A histidine sits in a loop of the bacterial mannitol-specific phosphotransferase enzyme IIA component, in a surface that mixes nonpolar side chains with charged ones. That surface is the site for a 119-residue nanobody.

Target: MENIRIGLSSVSKEDAIRMAGQILVDSGYAGVEYIDAMLQREADLSTYIGNGTAIPHGVSEAKKAIIKTGICILQFPDGIDYGDEKVYLMIGIAGVGNEHLLILSNLAEILEDESKVLDLRTTTDIDFVYKQFTNQ

Starting nanobody: QVQLQESGGGLVQAGGSLRLSCAASGSISSIQQMGWYRQAPGKEREFVAAIFSDGITLYRDSVKGRFTISRDNAKNTVYLQMNSLKPEDTAVYYCAAGETYLPGSIDYWGQGTQVTVSS

A model of the two together, with the target as the first chain:
Amino acid sequence: MENIRIGLSSVSKEDAIRMAGQILVDSGYAGVEYIDAMLQREADLSTYIGNGTAIPHGVSEAKKAIIKTGICILQFPDGIDYGDEKVYLMIGIAGVGNEHLLILSNLAEILEDESKVLDLRTTTDIDFVYKQFTNQ
Amino acid sequence: QVQLQESGGGLVQAGGSLRLSCAASGSISSIQQMGWYRQAPGKEREFVAAIFSDGITLYRDSVKGRFTISRDNAKNTVYLQMNSLKPEDTAVYYCAAGETYLPGSIDYWGQGTQVTVSS
């Protein structure tokens, strides 16, 4: 529950990724060095995957900073700039490959349905967001 | 340890179709996702489509319904069928592969194949 932040004010891409990384650290999913790994990964190749959604995560060399698999969810109703795109839903991921297949399945289902993404970017109900990423 | 070889790019009229192929070789047993990214002149490389070893697919919203990613496991080859092509689809298309199920966690890149869509 503390891993979900809704109604966030727009900030820079880098500050949003730092926020996501700090939540992953504070929640015990990753060590503090994972935050810089997430920034490096985004600089190497944007994690924007369409439909107003980005999935910041660390470079593969940063696997040692991952304590356990987990995500955080940040909602920016007014969007944040990702180059030519806007991101309204940021999903920060600390994970080692195969341990997050359920998360991948839920993400794929959400991203295939534009109305679900619209609901997620506009809701004020944290329980609704939680259920979308755990309903498998 | 993994080599990716793209083919199938070219010049096509708007509304046309192309099929890209990416053959993987080397230490391929560790690959959990394969996909396509594209880069237009003056722009950053962007996600297009991915297929995961469990069969899940993801698409950028601007190509959904027009592009189809598929995999032939016997040939270790991933295909991108691109239909209803638009001038904004013009880019170098890169095959990508990753060792995890984390979408966009890419460990290997191909050399790229040019796709040009004329109006």
């Amino acid at each position: 529950m503390e891993n979900i932040r809704i109604g966030l004010s727009s900030v820079s891409k880098e500050d949003a990724i730092r926020m996501a990384g700090q939540i992953l650290v504070d929640s015990g999913y990753a060590g503090v060095e994972y935050i810089d790994a997430m920034l490096q990964r985004e600089a190497d190749l944007s994690t924007y995957i369409g439909n107003g959604t980005a999935i910041p995560h660390g470079v593969s060399e940063a696997k040692k900073a991952i304590i356990k698999t987990g995500i955080c969810i940040l909602q920016f109703p007014d969007g944040i700039d990702y180059g030519d795109e806007k991101v309204y839903l940021m999903i920060g991921i600390a994970g080692v490959g195969n341990e997050h297949l359920l998360i991948l399945s839920n993400l794929a289902e959400i991203l295939e349905d534009e109305s679900k993404v619209l609901d997620l970017r506009t809701t004020t109900d944290i329980d609704f967001v939680y259920k979308q990423f755990t309903n498998q | 340890q993994v080599q990716l070889q793209e083919s199938g790019g070219g010049l096509v009229q708007a509304g046309g179709s192309l099929r890209l192929s990416c053959a993987a070789s080397g230490s391929i047993s560790s690959i959990q996702q394969m996909g396509w990214y594209r880069q237009a002149p003056g722009k950053e490389r962007e996600f297009v489509a991915a297929i995961f070893s469990d069969g899940i697919t993801l698409y950028r919203d601007s190509v959904k319904g027009r592009f189809t990613i598929s995999r032939d496991n016997a040939k270790n080859t991933v295909y991108l069928q691109m239909n209803s092509l638009k001038p904004e689809d013009t880019a170098v298309y890169y095959c990508a592969a990753g060792e995890t199920y984390l979408p966009g966690s890419i460990d290997y890149w191909g050399q790229g194949t040019q796709v040009t869509v004329s109006s």

All structures and binding effects here come from computation, not experiment. Numbering is sequential along each chain and follows no antibody scheme.

The histidine is target H57. In the starting model, the binder's CDR3 loop lies against it, CDR2 meets the helix bearing target A108 and L111, and the framework covers target L45 and I49. Every mutation is in the binder, and each variant is compared with its parent, the best design so far.

Does binding survive I56V+T100S+Y101L+L102I intact? Binder I56 rests on target A108, T100 on target G97, Y101 on target L101 and L104, and L102 on target H57 and I93.

Prediction: Yes, and it improves greatly. V56 extends to target E109 and E112, S100 hydrogen-bonds to the target G97 backbone, and I102 adds target G95, while binder L101 only grazes the surface. A closer fit may explain the gain, though this variant cannot single out one mutation. All four carry forward.

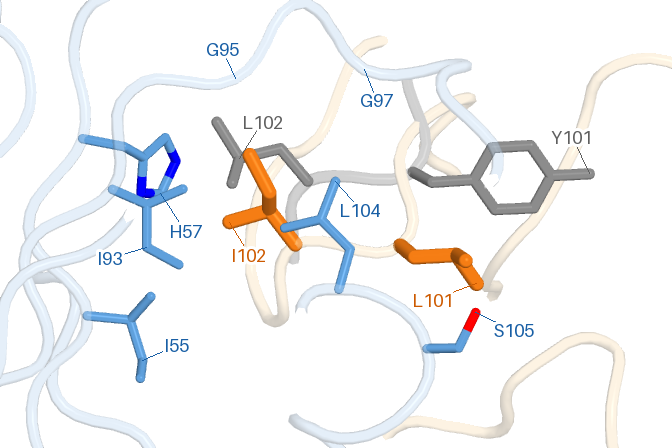
L102I and Y101L near target H57, I93, G95 and L104, with old side chains gray, new ones orange and target residues blue. The close-ups each come from a single predicted structure, whose polar contacts are dashed; the text counts only contacts that most of the models share.

What's the binding outcome of V56I+I102L? Binder V56 touches target A108, E109 and E112, while I102 touches target H57, I93 and G95.

Prediction: A large reduction. With these two starting residues restored, the nanobody has no reliable placement. Both swaps preserve nonpolar character, so shape is the likely issue.

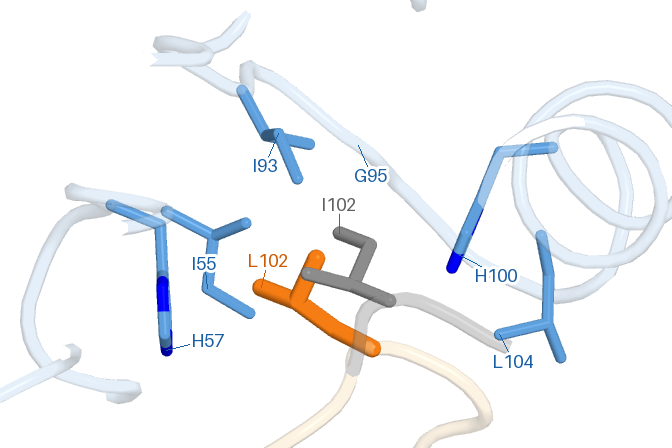
I102L near target H57, I93 and G95.

Good or bad for binding: I102L alone? The parent's isoleucine lies against target H57, I93 and G95.

Prediction: Very bad. Leucine keeps target H57 and I93 but loses G95, and binder S100 loses its hydrogen bond to target G97. The two side chains are isomers, so isoleucine's branch close to the backbone probably suits this spot better.

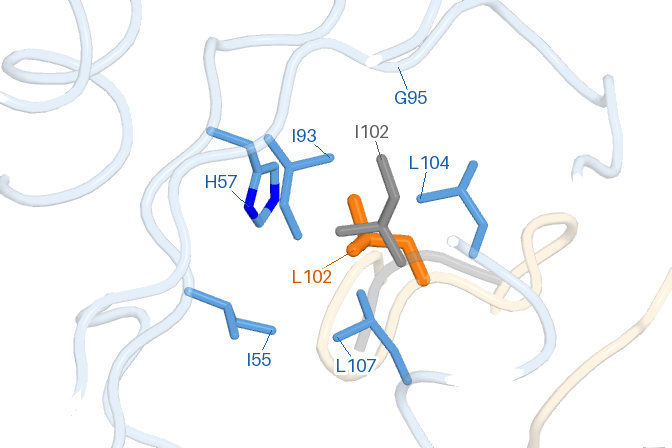
I102L among target I55, H57, I93 and G95.

Could L58Y+I102T cost the binder some of its grip? Binder L58 contacts target L111 and E112, and I102 sits beside target H57.

Prediction: Yes, the grip loosens sharply, and no dependable pose emerges. Threonine keeps the early branch but is smaller and polar, while tyrosine may crowd the helix. Either could be responsible.

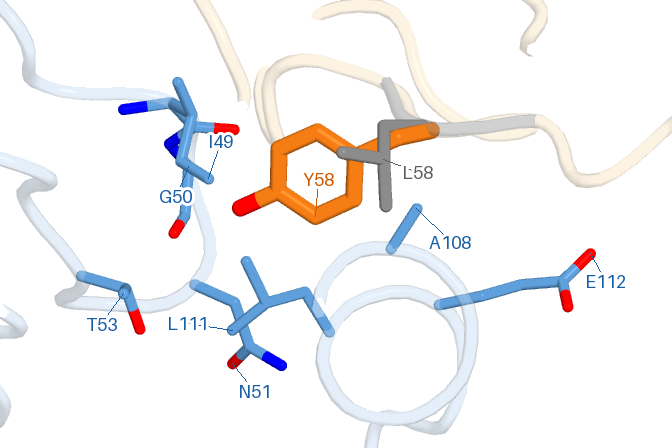
L58Y, overlaid on the parent's pose, near target L111 and E112.

Does binding survive F52A+G104L intact? Binder F52 leans on target A108, and the G104 backbone hydrogen-bonds to target R41.

Prediction: No, it weakens. The new leucine keeps that bond and reaches target T47, I49 and I55, while A52 merely brushes target L104. The nanobody shifts, and binder V56 and L58 lose contacts with the helix. Packing gained in one place seems to be paid for in another.

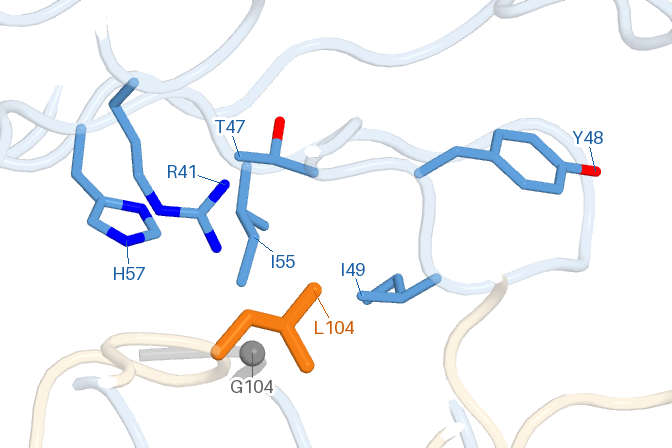
G104L near target R41, T47, I49 and I55.

What's the binding outcome of D54S? Binder D54, in CDR2, only skims target S105.

Prediction: An improvement, and D54S carries forward. Serine makes no lasting contact, so the contacts do not explain the gain. Removing a negative charge near a helix bearing target E109 and E112 may help.

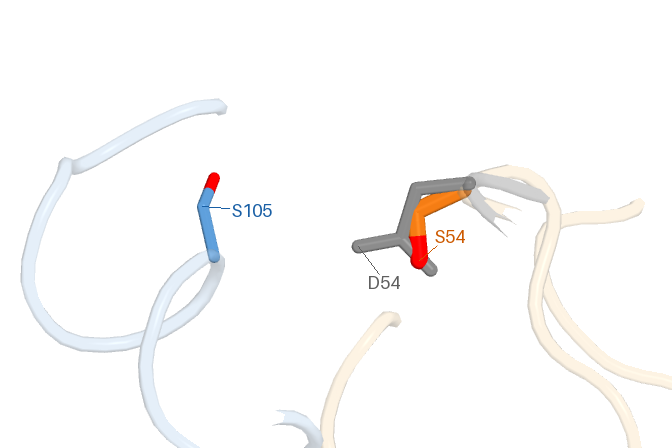
D54S beside target S105.

Good or bad for binding: Q32N+I106V? Binder Q32 grazes target H100, and I106 has no regular partner.

Prediction: Neither good nor bad. N32 still grazes target H100, and V106 brushes target L45. These conservative changes probably lie too near the edge to matter, and the parent stays.

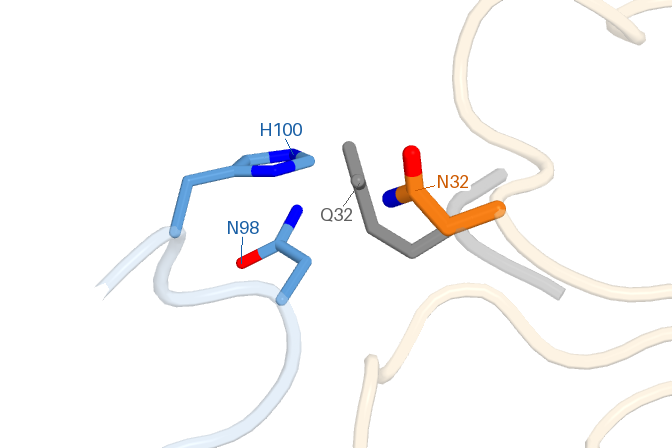
Q32N near target N98 and H100.

Could S53I+G98S cost the binder some of its grip? Neither S53 in CDR2 nor G98 in CDR3 touches the target consistently.

Prediction: No, the grip tightens, and both mutations carry forward. The new residues also lack steady contacts, but binder T57 gains a hydrogen bond to target E112, R60 meets target Y48, and P103 meets target I55. One or both mutations may act indirectly, by adjusting loop shape.

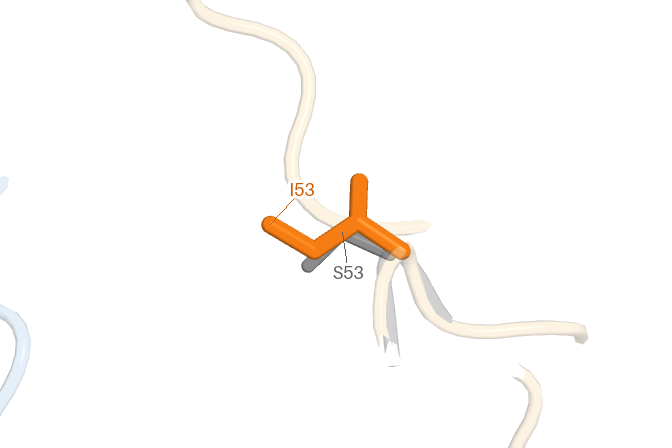
S53I, with no target residue close enough to draw.

Does binding survive L101F+I102R intact? Binder L101 now rests on target H100 and L104, and I102 on target H57, I93 and G95.

Prediction: No, it weakens severely, leaving no trustworthy pose. A long, charged arginine is probably ill suited to isoleucine's snug site, although the bulkier phenylalanine may contribute.

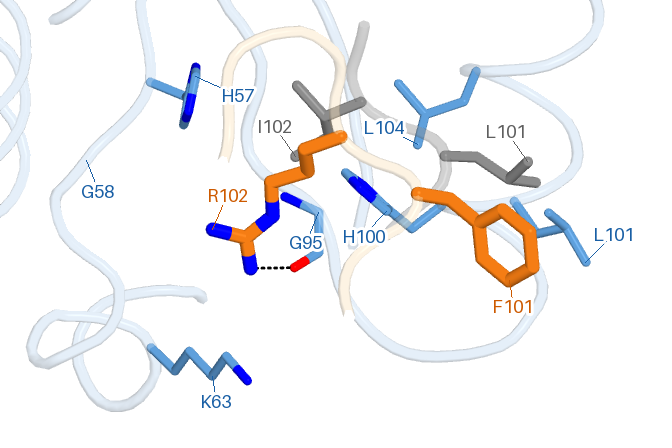
I102R and L101F near target H57, G95, H100 and L104.

What's the binding outcome of G104D? This binder glycine holds target R41 through a backbone hydrogen bond.

Prediction: A large reduction. Yet aspartate keeps that bond, adds a salt bridge to target R41 and a backbone hydrogen bond to target H57, and touches target I49 and I55. These contacts do not explain the loss. Burying a charge beside isoleucines, or giving up glycine's backbone freedom, may outweigh them.

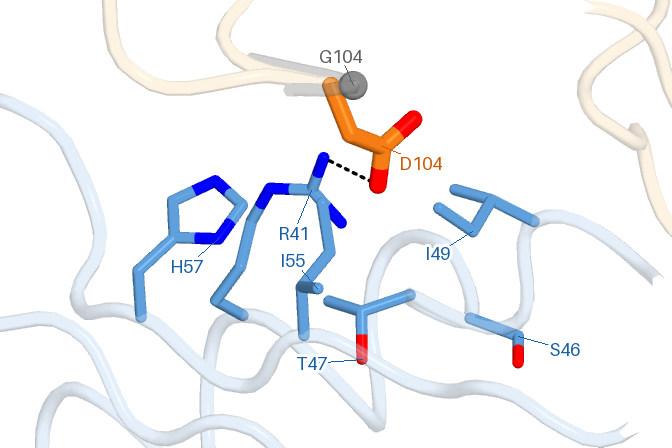
G104D among target R41, I49, I55 and H57.

Good or bad for binding: F52R? The binder's phenylalanine ring lies on target A108.

Prediction: Very bad. Arginine still reaches that alanine, but binder V56 loses target E109, T57 loses its backbone bond to target E112, and Q32 stops packing against target H100. A charged group on this nonpolar spot may unsettle the wider interface.

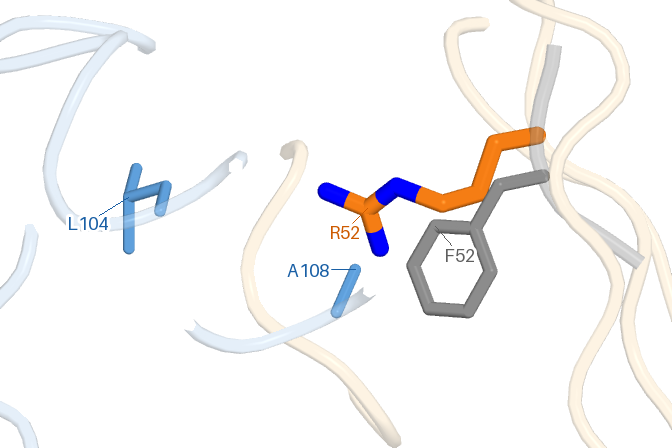
F52R near target L104 and A108.

Could L58I+Y59E+I102N+G104N cost the binder some of its grip? Binder L58 contacts target L111 and E112, Y59 skims target I49 and G50, I102 adjoins target H57, and G104 bonds to target R41.

Prediction: Yes, the grip loosens greatly, with no settled pose. Positions 102 and 104 are each sensitive to single changes, making the asparagines plausible but unproven causes.

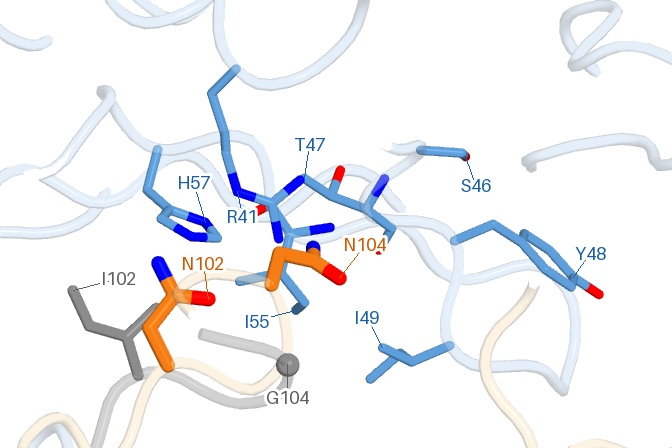
I102N and G104N, overlaid on the parent's pose, near target R41, I55 and H57.

Does binding survive Q32H intact? In this parent, binder Q32 lies against target H100 and hydrogen-bonds to it.

Prediction: Yes, essentially intact. Histidine makes no steady contact, while binder S100 gains a hydrogen bond to the target G97 backbone. The lost bond is probably either worth little or offset by the new one. The parent is retained.

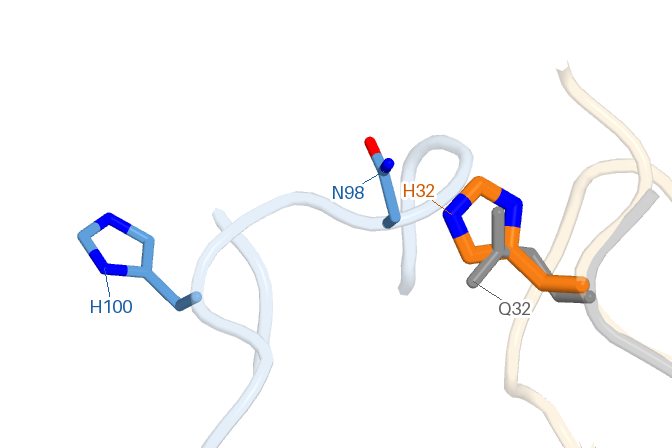
Q32H near target N98 and H100.

What's the binding outcome of Q32T+T57K+L58P+L101S? Binder Q32 and L101 both touch target H100, T57 hydrogen-bonds to target E112, and L58 meets target L111 and E112.

Prediction: A large reduction, and the placement becomes uncertain. Proline may distort the CDR2 backbone, and serine gives up leucine's nonpolar surface, but their effects cannot be separated from the rest.

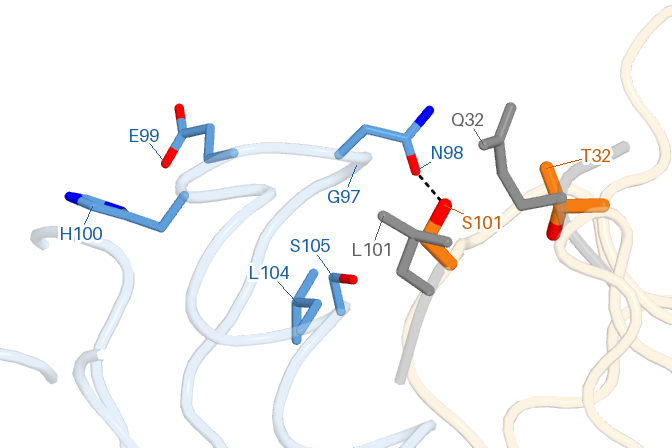
L101S and Q32T near target N98, H100 and L104.

Good or bad for binding: F52N? Binder F52 covers target A108.

Prediction: Very bad, with no reliable pose. Taken with arginine, this suggests that the position needs a nonpolar side chain. The milder predicted loss with alanine fits that reading, although it comes with a second mutation and an earlier parent.

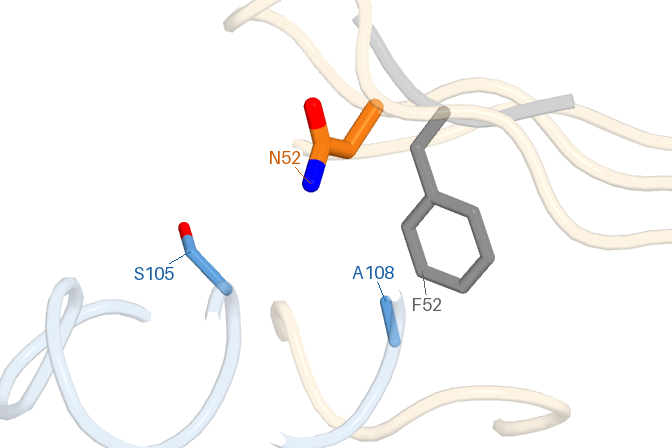
F52N near target S105 and A108.

Could Q32Y+T57M+Y59W+P103I cost the binder some of its grip? Binder Q32 bonds to target H100 and T57 to target E112. Y59 brushes target I49 and G50, and P103 nestles against target I55, L107 and L111.

Prediction: Yes, the grip loosens drastically, and no convincing complex forms. All four side chains grow, so crowding is possible, and CDR3 may lose its shape without proline.

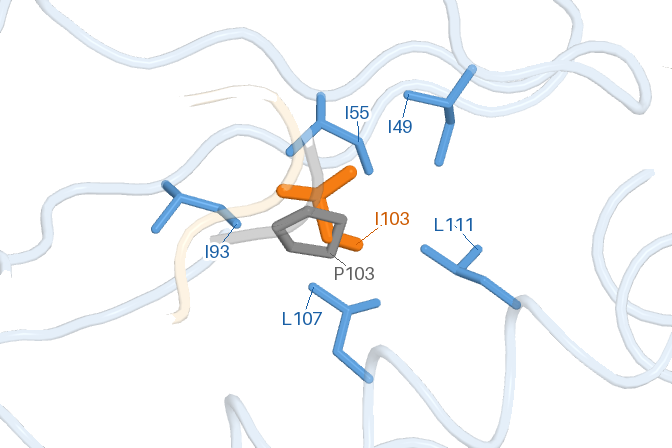
P103I, overlaid on the parent's pose, near target I55, L107 and L111.

Does binding survive T57H+L101W+P103W+I106V intact? Binder T57 bonds to target E112, L101 touches target H100 and L104, P103 meets target I55, L107 and L111, and I106 grazes target R41 and L45.

Prediction: No, it weakens greatly, without a clear pose. Two tryptophans may overfill the space around CDR3, and threonine's hydroxyl is lost too. I106V, part of an earlier neutral variant, is a less likely cause.

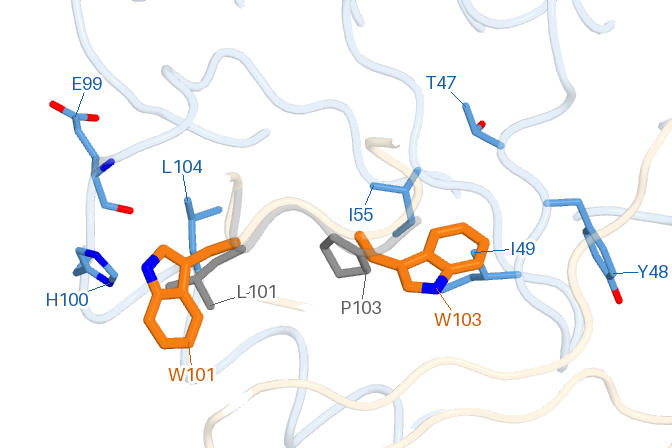
P103W and L101W, overlaid on the parent's pose, near target I49, I55, H100 and L104.

What's the binding outcome of L58I+E99D+S100D+G104Y? Binder L58 rests on target L111 and E112, E99 skims target G97 and N98, and the S100 and G104 backbones bond to target G97 and R41, respectively.

Prediction: A large reduction, with no pose firm enough to interpret. Tyrosine may not fit in glycine's place, though the other mutations could share the blame.

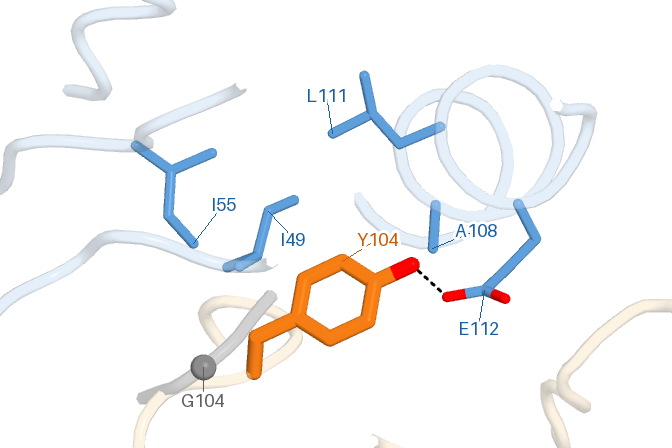
G104Y near target I49, I55 and L111.

The best design overall carries S53I+D54S+I56V+G98S+T100S+Y101L+L102I. It is predicted to bind far better than the start, with a confidently modelled interface.

Final nanobody: QVQLQESGGGLVQAGGSLRLSCAASGSISSIQQMGWYRQAPGKEREFVAAIFISGVTLYRDSVKGRFTISRDNAKNTVYLQMNSLKPEDTAVYYCAASESLIPGSIDYWGQGTQVTVSS

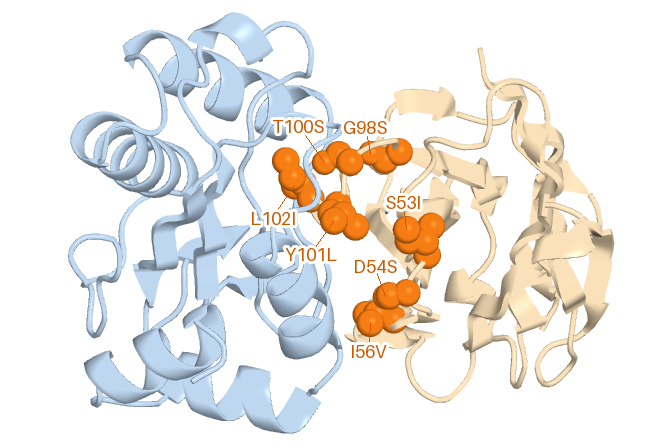
The final complex, with the target pale blue, the binder pale orange and side chains that differ from the start as orange spheres.

The predictions favor a compact, closely fitted CDR3. Binder position 102 does best with isoleucine against target H57, I93 and G95, where even leucine falls well short. Beside it, the favored design keeps P103 on target I55, L107 and L111, and glycine at 104, its backbone bonded to target R41. Binder S100 and L101 complete the loop's contacts, though the evidence for them and for P103 comes only from combined mutations.

Along the target helix, the predictions favor nonpolar binder F52 on target A108, accompanied by aliphatic V56 and L58 and by hydrogen bonds from T57 to target E112. Away from direct contact, they also favor serine over aspartate at 54, and the S53I+G98S pair. The framework contacts, untested by mutation, supply the rest: binder Y37, R45 and W109 surround target L45, F47 covers target I49, and binder K43, R60 and K64 form salt bridges with target D84, E85 and E114.

Binder position 32 tolerates some change, but the predictions argue against polar or charged side chains at 52 and 102, aspartate at 104, and probably extra bulk across 101 to 104. Added contacts alone are no assurance of better predicted binding.